# Changing side chains on a minibinder for a HEPN domain protein

The target is a HEPN domain-containing protein from an Acidobacteriota bacterium.

Target sequence: MKKLKPQKVDWAQIERFLQSAEKKLASAQKILAFDEEACLQQAYEAMLKASLGFMFSHGFRARSQPGHHIAIIEFVRARIDKKHFGLLTMFDRLRRKRNMALYDDTGFVSRHDAEHALESARRLIEVIRTDVNARKP

Starting binder: GEDEDADELAEALFEGMVAIQSKENPTDEDIEEFFRALLKALDLSGEDYTKEEKKEYFLDFAYDAYNEMRQKDLAIAAEFKRRARAAFDELMA

In silico complex, binder last:
Amino acid sequence: MKKLKPQKVDWAQIERFLQSAEKKLASAQKILAFDEEACLQQAYEAMLKASLGFMFSHGFRARSQPGHHIAIIEFVRARIDKKHFGLLTMFDRLRRKRNMALYDDTGFVSRHDAEHALESARRLIEVIRTDVNARKP
Amino acid sequence: GEDEDADELAEALFEGMVAIQSKENPTDEDIEEFFRALLKALDLSGEDYTKEEKKEYFLDFAYDAYNEMRQKDLAIAAEFKRRARAAFDELMA
């Protein structure tokens, strides 16, 4: 897969990324009261950051190039328990939703969209944290 | 060979785009160069990509840069967004 490169597993790096994801999720929760679009974006970034940590725990990194978001999502989908596939479907749906703000001036993100993004992010980050902790030496 | 040269050029274009999005004070010329480089990189790297895949890759990458800029300067971010739409229309033409 051209969008990924092997790298040495660095558990300190992995922990920093998972903690950063958890911090971003906490920030997203606070933003919900003020700005649904910003909340959704921060929740999405939290999911991406956690997924990068997951990728690092498997000995890979994403290359900085177009397509790396999709590559990260598919990396997690390929290696996570199938019972969690709905979370990856929602992760991809959130990716597309945030991109609409760039092209579509409506920028519409409902309160429900933002709340669902937060819950999806919380669940995915918890699944990833549990998986990474179980494989940590 | 020649595929390796195109890959190296595409990688250099991506690195240049990342450098632009990292600038504290990006200019209008930086924004123009960003989208020129993005369209070129997708053309070089995308011989197997469908039009829909190019659309997805463009929007993902452009949004990351837009989000970085809006944290620095809303006027620059608004200009970036306007240029993103023009470049996207060119991609999909």

Every structure and outcome here is a computer prediction of the interface, with no laboratory measurement behind it.

## 1. Y63->F

Y63, on the binder's third helix, lay against the target's Q41, R98 and L102. Removing its hydroxyl was predicted to strengthen binding, and this variant became the baseline.

F63 kept the same partners, which suggests that the site valued the ring and had little use for a polar tip. Nearby, binder R70 gained a hydrogen bond to target Q41, while binder N67 lost one to target E45.

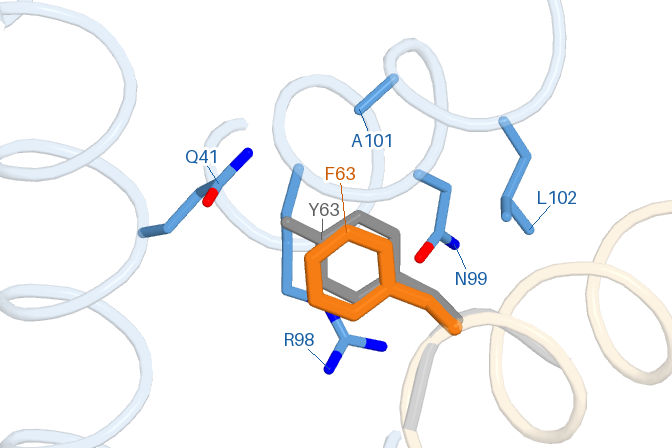
Y63->F beside the target's Q41, R98 and L102, with the old side chain in gray, the new one in orange and target residues in blue. Throughout, dashed lines are the polar contacts of just the one model drawn; the text follows the consensus of the predictions, so the two can differ.

## 2. D7->P

D7, early in the binder's first helix, had no lasting contact with the target. With proline there, computed binding was about the same, and the baseline stayed.

P7 made no steady contact either. Proline often disrupts helices but is easier to accommodate near their start, which may explain the tolerance.

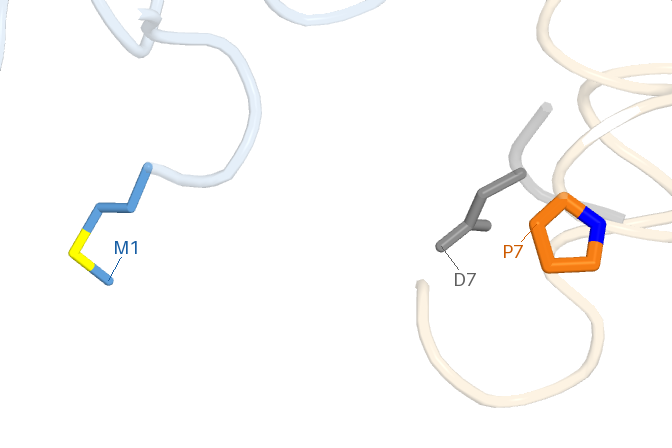
D7->P, shown with the target's M1.

## 3. E15->Q + F63->M

Binder E15, in the first helix, had no regular partner, while F63 rested against the target's Q41, R98 and L102. The variant scored below the baseline and was dropped.

Q15 stayed clear of the target. M63 met target R98, N99 and L102 but lost Q41. A flexible chain may fill this site less well than a flat ring, though the paired changes leave the cause uncertain.

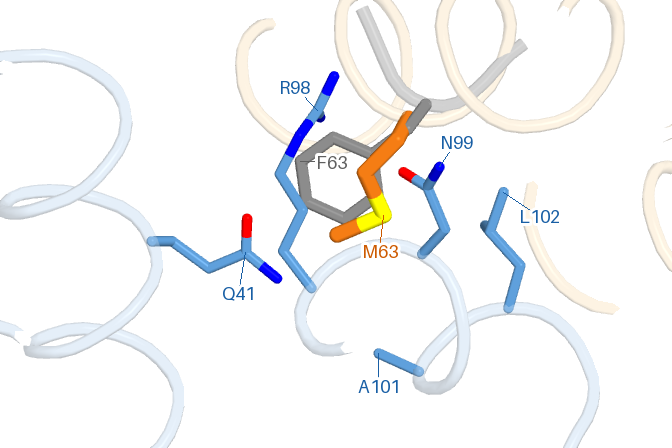
F63->M among the target's Q41, R98, N99 and L102.

## 4. N67->A + R70->Y

On the binder's third helix, N67 had no steady contact and R70 hydrogen-bonded to target Q41. Replacing both brought a predicted loss, so neither change was kept.

A67 only grazed target Q41 and E45, and Y70 hydrogen-bonded to target D35 in place of Q41. Giving up a positive charge beside this acidic patch may have hurt, but neither change was tested alone.

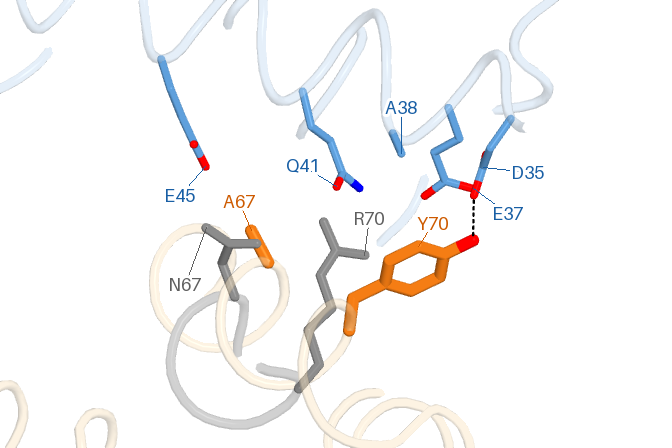
N67->A + R70->Y near the target's D35, E37, Q41 and E45.

## 5. D60->T + F63->E

Binder D60, also on the third helix, formed a salt bridge with target R95, lay against H69, and hydrogen-bonded to N99 and the backbone of R98. Binder F63 covered target Q41, R98 and L102. Computed binding fell sharply, and the baseline was retained.

The binder could no longer be placed reliably, so there were no new contacts to interpret. Losing a well-paired carboxylate and a nonpolar ring together probably undermined the center of the interface.

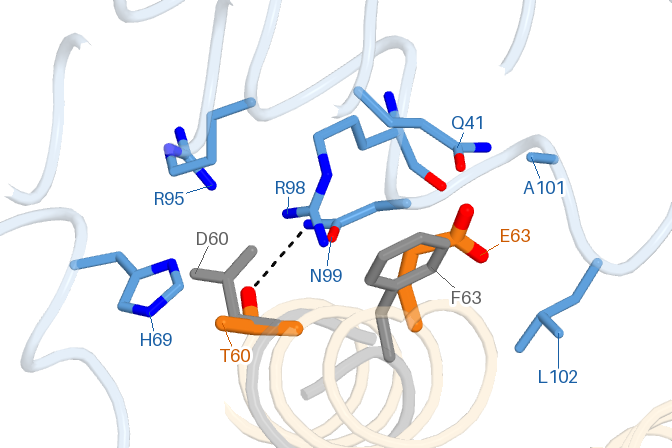
D60->T + F63->E, with the target's H69, R95, R98 and L102.

## 6. F14->G

F14, in the binder's first helix, leaned on Q65 and P66 in a target loop. Deleting its side chain left predicted binding essentially level, and the change was not adopted.

G14 merely brushed target S64, but binder A10 and L13 now met target Q65 and P66, respectively. These neighbors may have compensated for the missing ring.

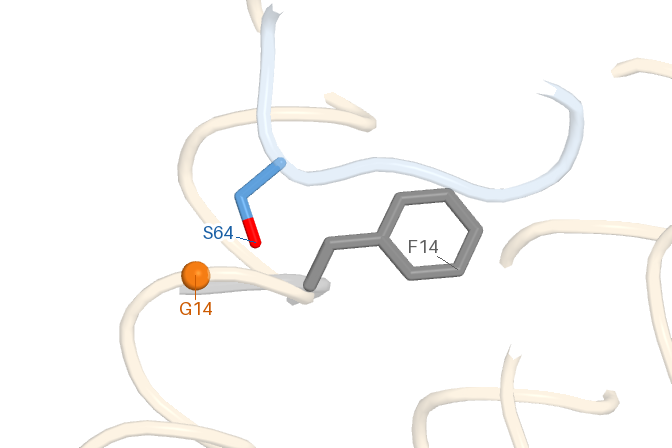
F14->G near the target's S64, with the old binder superimposed on the new pose.

## 7. A6->K + S45->F

Neither A6, in the binder's first helix, nor S45, in its second, had a steady target contact. This pair scored above the baseline and replaced it, joining F63.

K6 remained unpaired, whereas F45 settled against target M1. Binder F14 also reached M1, and binder L38 met target P66, although binder R85 lost its hydrogen bond to the backbone of target L102. Added nonpolar contact is a plausible explanation, but the two changes were not separated.

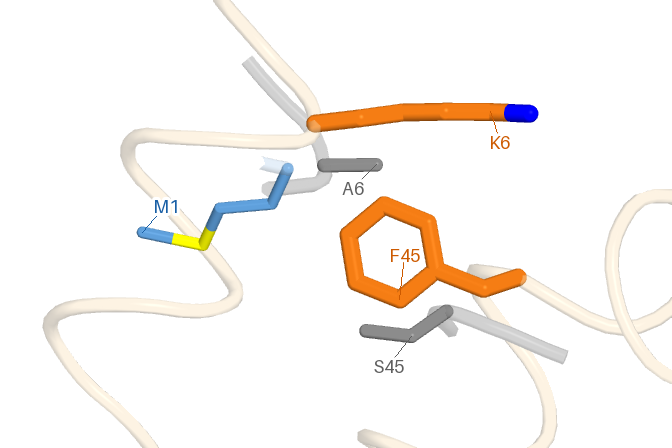
A6->K + S45->F, shown with the target's M1.

## 8. F61->L

From the binder's third helix, F61 touched the target's Q65, P66 and H68. Leucine made no clear difference to computed binding, so F61 stayed.

L61 retained only P66. Elsewhere, binder D7 gained a salt bridge to target R63 as some contacts with target M1 disappeared. A smaller hydrophobic residue seemed sufficient here, perhaps because the surrounding contacts could adjust.

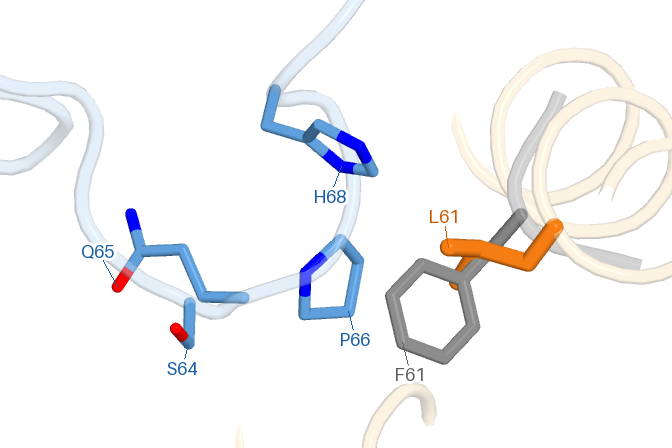
F61->L beside the target's Q65, P66 and H68.

## 9. Y49->W + F63->R

Y49, in a binder loop, lightly touched target K3, and binder F63 sat against target Q41, R98 and L102. The variant was predicted to bind far more weakly and was discarded.

W49 remained at the edge of K3. Binder R63 formed a salt bridge with target E37 and a hydrogen bond to the backbone of target R98, but also brought its positive charge close to that arginine's. Repulsion and the lost ring may have outweighed the new bonds, though W49 could have contributed.

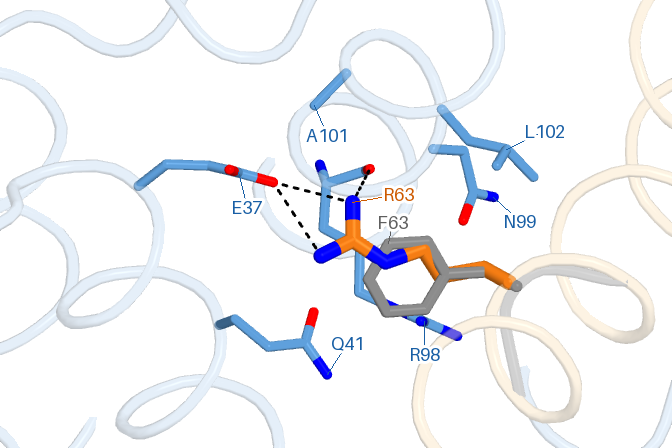
F63->R among the target's E37, Q41, R98 and L102.

## 10. E11->D + A84->S

E11, in the binder's first helix, formed a salt bridge with target R63, while A84, in its fourth, skimmed target L102. The result was neither a predicted gain nor a loss, and the baseline stood.

D11 preserved the salt bridge, and S84 was as marginal as alanine. Charge seemed to matter more than length at position 11.

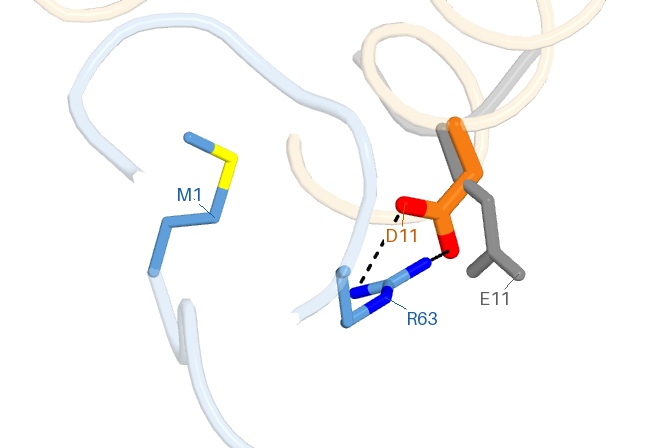
E11->D, with the target's M1 and R63.

## 11. Y66->K

Y66, on the binder's third helix, lay against target L102. Lysine was predicted to weaken binding greatly and was not carried forward.

K66 still reached L102, although binder F61 lost target H68 and binder D7 lost target M1. A slender, charged chain probably covered the leucine less well than a broad ring did. Keeping a contact did not guarantee keeping its value.

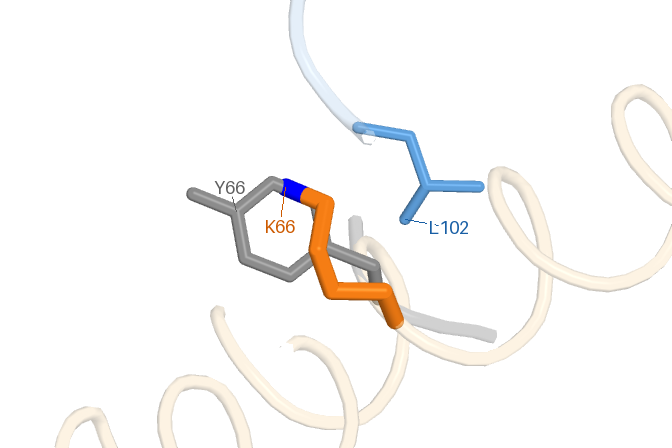
Y66->K next to the target's L102.

## 12. D60->N + R85->N

Binder D60 engaged the target's H69, R95, R98 and N99. R85, in the binder's fourth helix, touched target Y103 and formed a salt bridge with D105. The variant scored far below the baseline and was set aside.

No dependable binding arrangement emerged. Asparagine resembles aspartate in shape but lacks its charge, and neither replacement could sustain a salt bridge. That probably mattered, though each change's share is unknown.

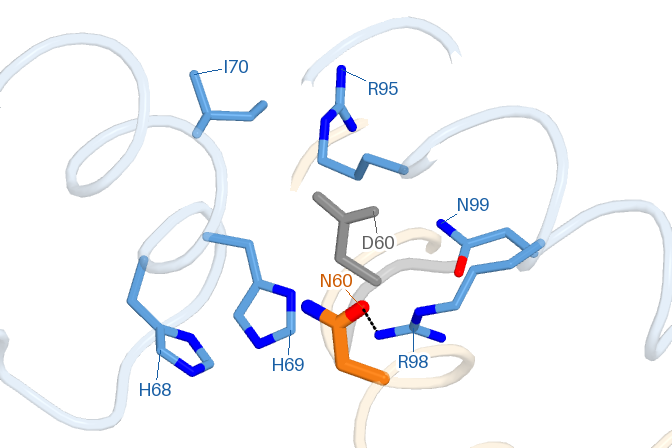
D60->N, with the target's H69, R95, R98 and N99.

## 13. F61->L + D89->Y

Binder F61 contacted target Q65, P66 and H68, while D89, in the binder's fourth helix, had no steady partner. Computed binding hardly moved, leaving the baseline in place.

L61 again kept only P66, with the same surrounding adjustments as in variant 8. Y89 found no partner, so it apparently added nothing.

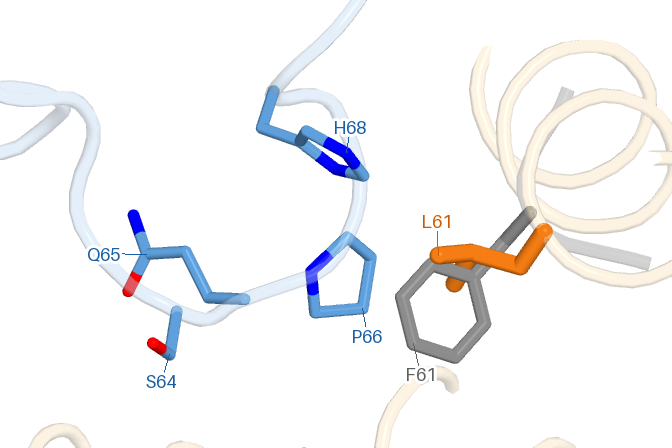
F61->L near the target's S64, Q65, P66 and H68.

## 14. F14->Y + F61->M

Binder F14 touched target M1, Q65 and P66, and binder F61 shared the latter two while also reaching H68. Together, the changes produced a large predicted gain and became part of the baseline.

Y14 lay along target S64, Q65 and H68, while M61 kept P66. Binder D7 left target M1, forming a salt bridge with R63 and a hydrogen bond to Q65. Binder F45 also left M1. The flexible methionine may have let tyrosine fit against the loop's polar residues, but neither change can be credited alone.

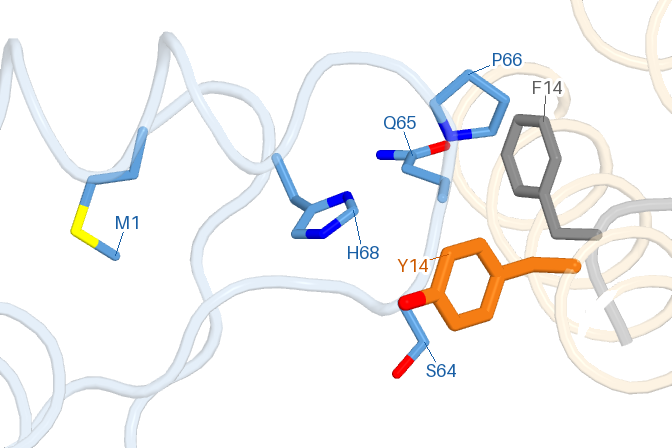
F14->Y + F61->M along the target's S64, Q65, P66 and H68.

## 15. E4->Q + F63->V

E4, near the binder's N-terminus, had no steady contact. Binder F63 by now touched target Q41, R98, N99, A101 and L102. Computed binding went down steeply, and the variant was dropped.

Q4 remained unpaired, and V63 reached only R98 and L102. The binder shifted, breaking the salt bridge from its E11 to target R63. Valine was probably too small to replace the ring, despite being hydrophobic.

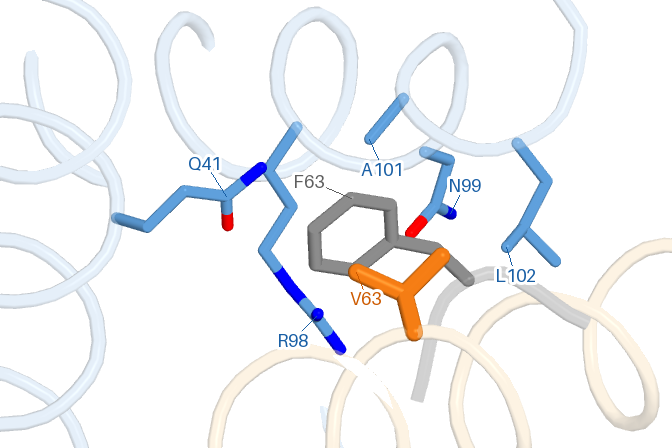
F63->V among the target's Q41, R98, A101 and L102.

## 16. F45->Q

In this baseline, binder F45 only brushed target Q65. The glutamine variant was predicted to bind more weakly, so phenylalanine remained.

Q45 had no steady partner, and binder D7 lost its links to target R63 and Q65. The ring may have helped position the binder indirectly, since its own slight contact did not explain the loss.

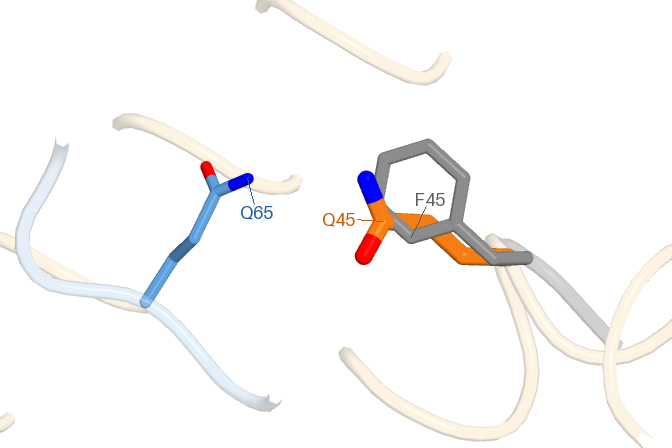
F45->Q near the target's Q65.

## 17. Y49->W + F63->Q

Binder Y49 now lay against target K3 and hydrogen-bonded to it, while binder F63 occupied its site between target Q41 and L102. The pair caused a large predicted loss and was not kept.

W49 touched target P66 instead of K3. Q63 hydrogen-bonded to the backbone of target R98 but lost Q41 and A101. A polar bond again seemed a poor substitute for the ring, although losing the K3 contacts may also have mattered.

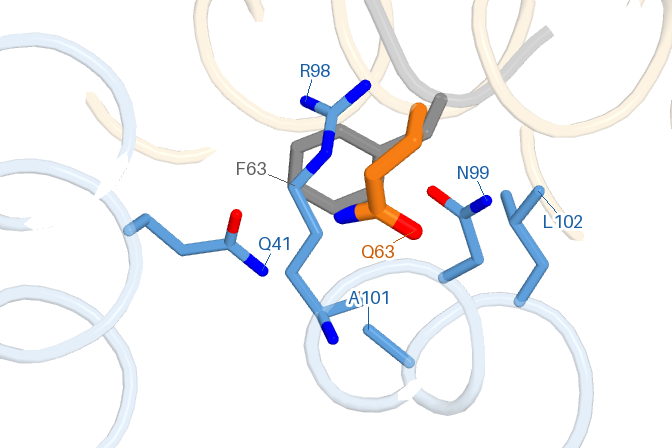
F63->Q beside the target's Q41, R98, N99 and L102.

## 18. F63->E

Binder F63 contacted target Q41, R98, N99, A101 and L102. Glutamate, introduced on its own, scored far below the baseline, which stayed unchanged.

The binder moved, and E63 touched target Q41, R98 and M100 without forming a salt bridge. This isolated change supported the inference that the site favored a nonpolar ring, even with an arginine beside it.

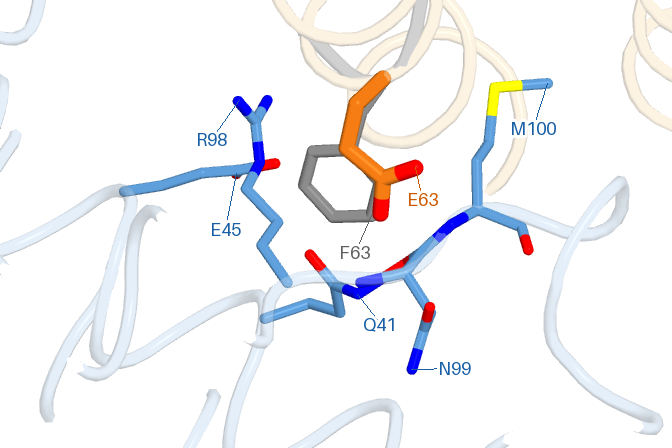
F63->E near the target's Q41, R98 and M100, with the old binder superimposed on the new pose.

## 19. Y66->F + K81->W

Binder Y66 rested on target A101 and L102. K81, in the binder's fourth helix, touched L102 and hydrogen-bonded to the backbone of A101. The changes were predicted to weaken binding severely and were discarded.

The binder shifted, leaving F66 without a steady contact, while W81 still touched L102. Tryptophan's bulk, the lost lysine hydrogen bond or the missing tyrosine hydroxyl could each have been responsible.

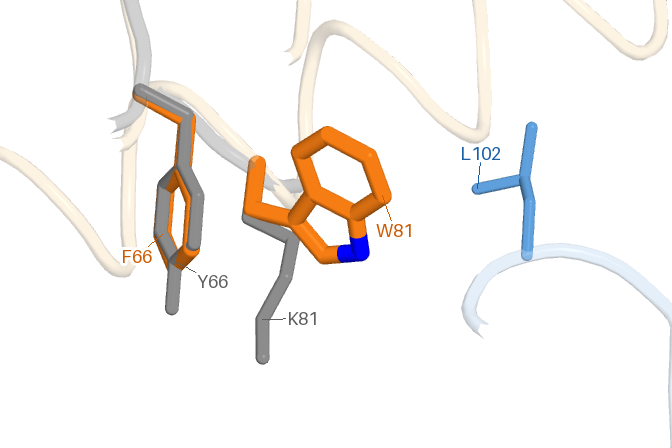
Y66->F + K81->W by the target's L102, with the old binder superimposed on the new pose.

## What this target wants from a binder

The best design was variant 14, carrying A6->K + F14->Y + S45->F + F61->M + Y63->F. It had a confidently modelled interface and was predicted to bind far more tightly than the starting binder.

Final binder: GEDEDKDELAEALYEGMVAIQSKENPTDEDIEEFFRALLKALDLFGEDYTKEEKKEYFLDMAFDAYNEMRQKDLAIAAEFKRRARAAFDELMA

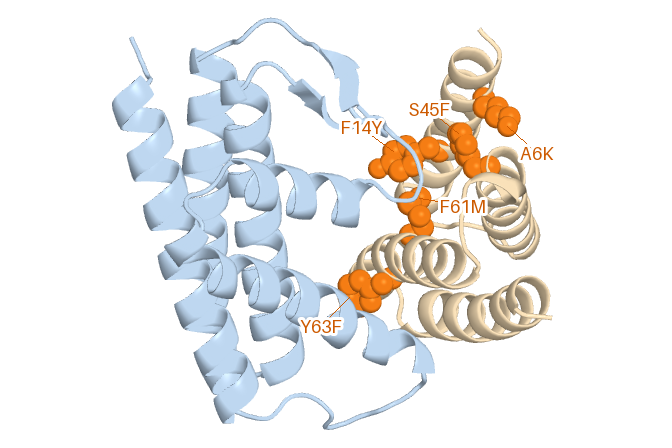
The whole final complex, with the target in pale blue, the binder in pale orange and side chains that differ from the start as orange spheres.

The predictions favored an interface centered on the binder's third helix, with phenylalanine at 63 against target Q41, R98 and L102, and tyrosine at 66 over L102. They also favored keeping binder D60 facing target R95 and R98, and K81 beside the backbone of target A101, though these were only replaced alongside other changes. Binder E56 and D64 added salt bridges to the same arginines but were never varied.

At the target loop from R63 to G67, the favored arrangement paired binder Y14 with M61, placed hydrophobic side chains around target P66, and offered acidic residues at binder positions 7 and 11 to target R63. Phenylalanine at binder position 45 was preferred to glutamine despite little direct contact.

The predictions argued against smaller, more flexible or charged replacements at binder position 63, lysine at 66, and variants that removed the charge at 60. New polar bonds did not rescue designs that gave up the central ring.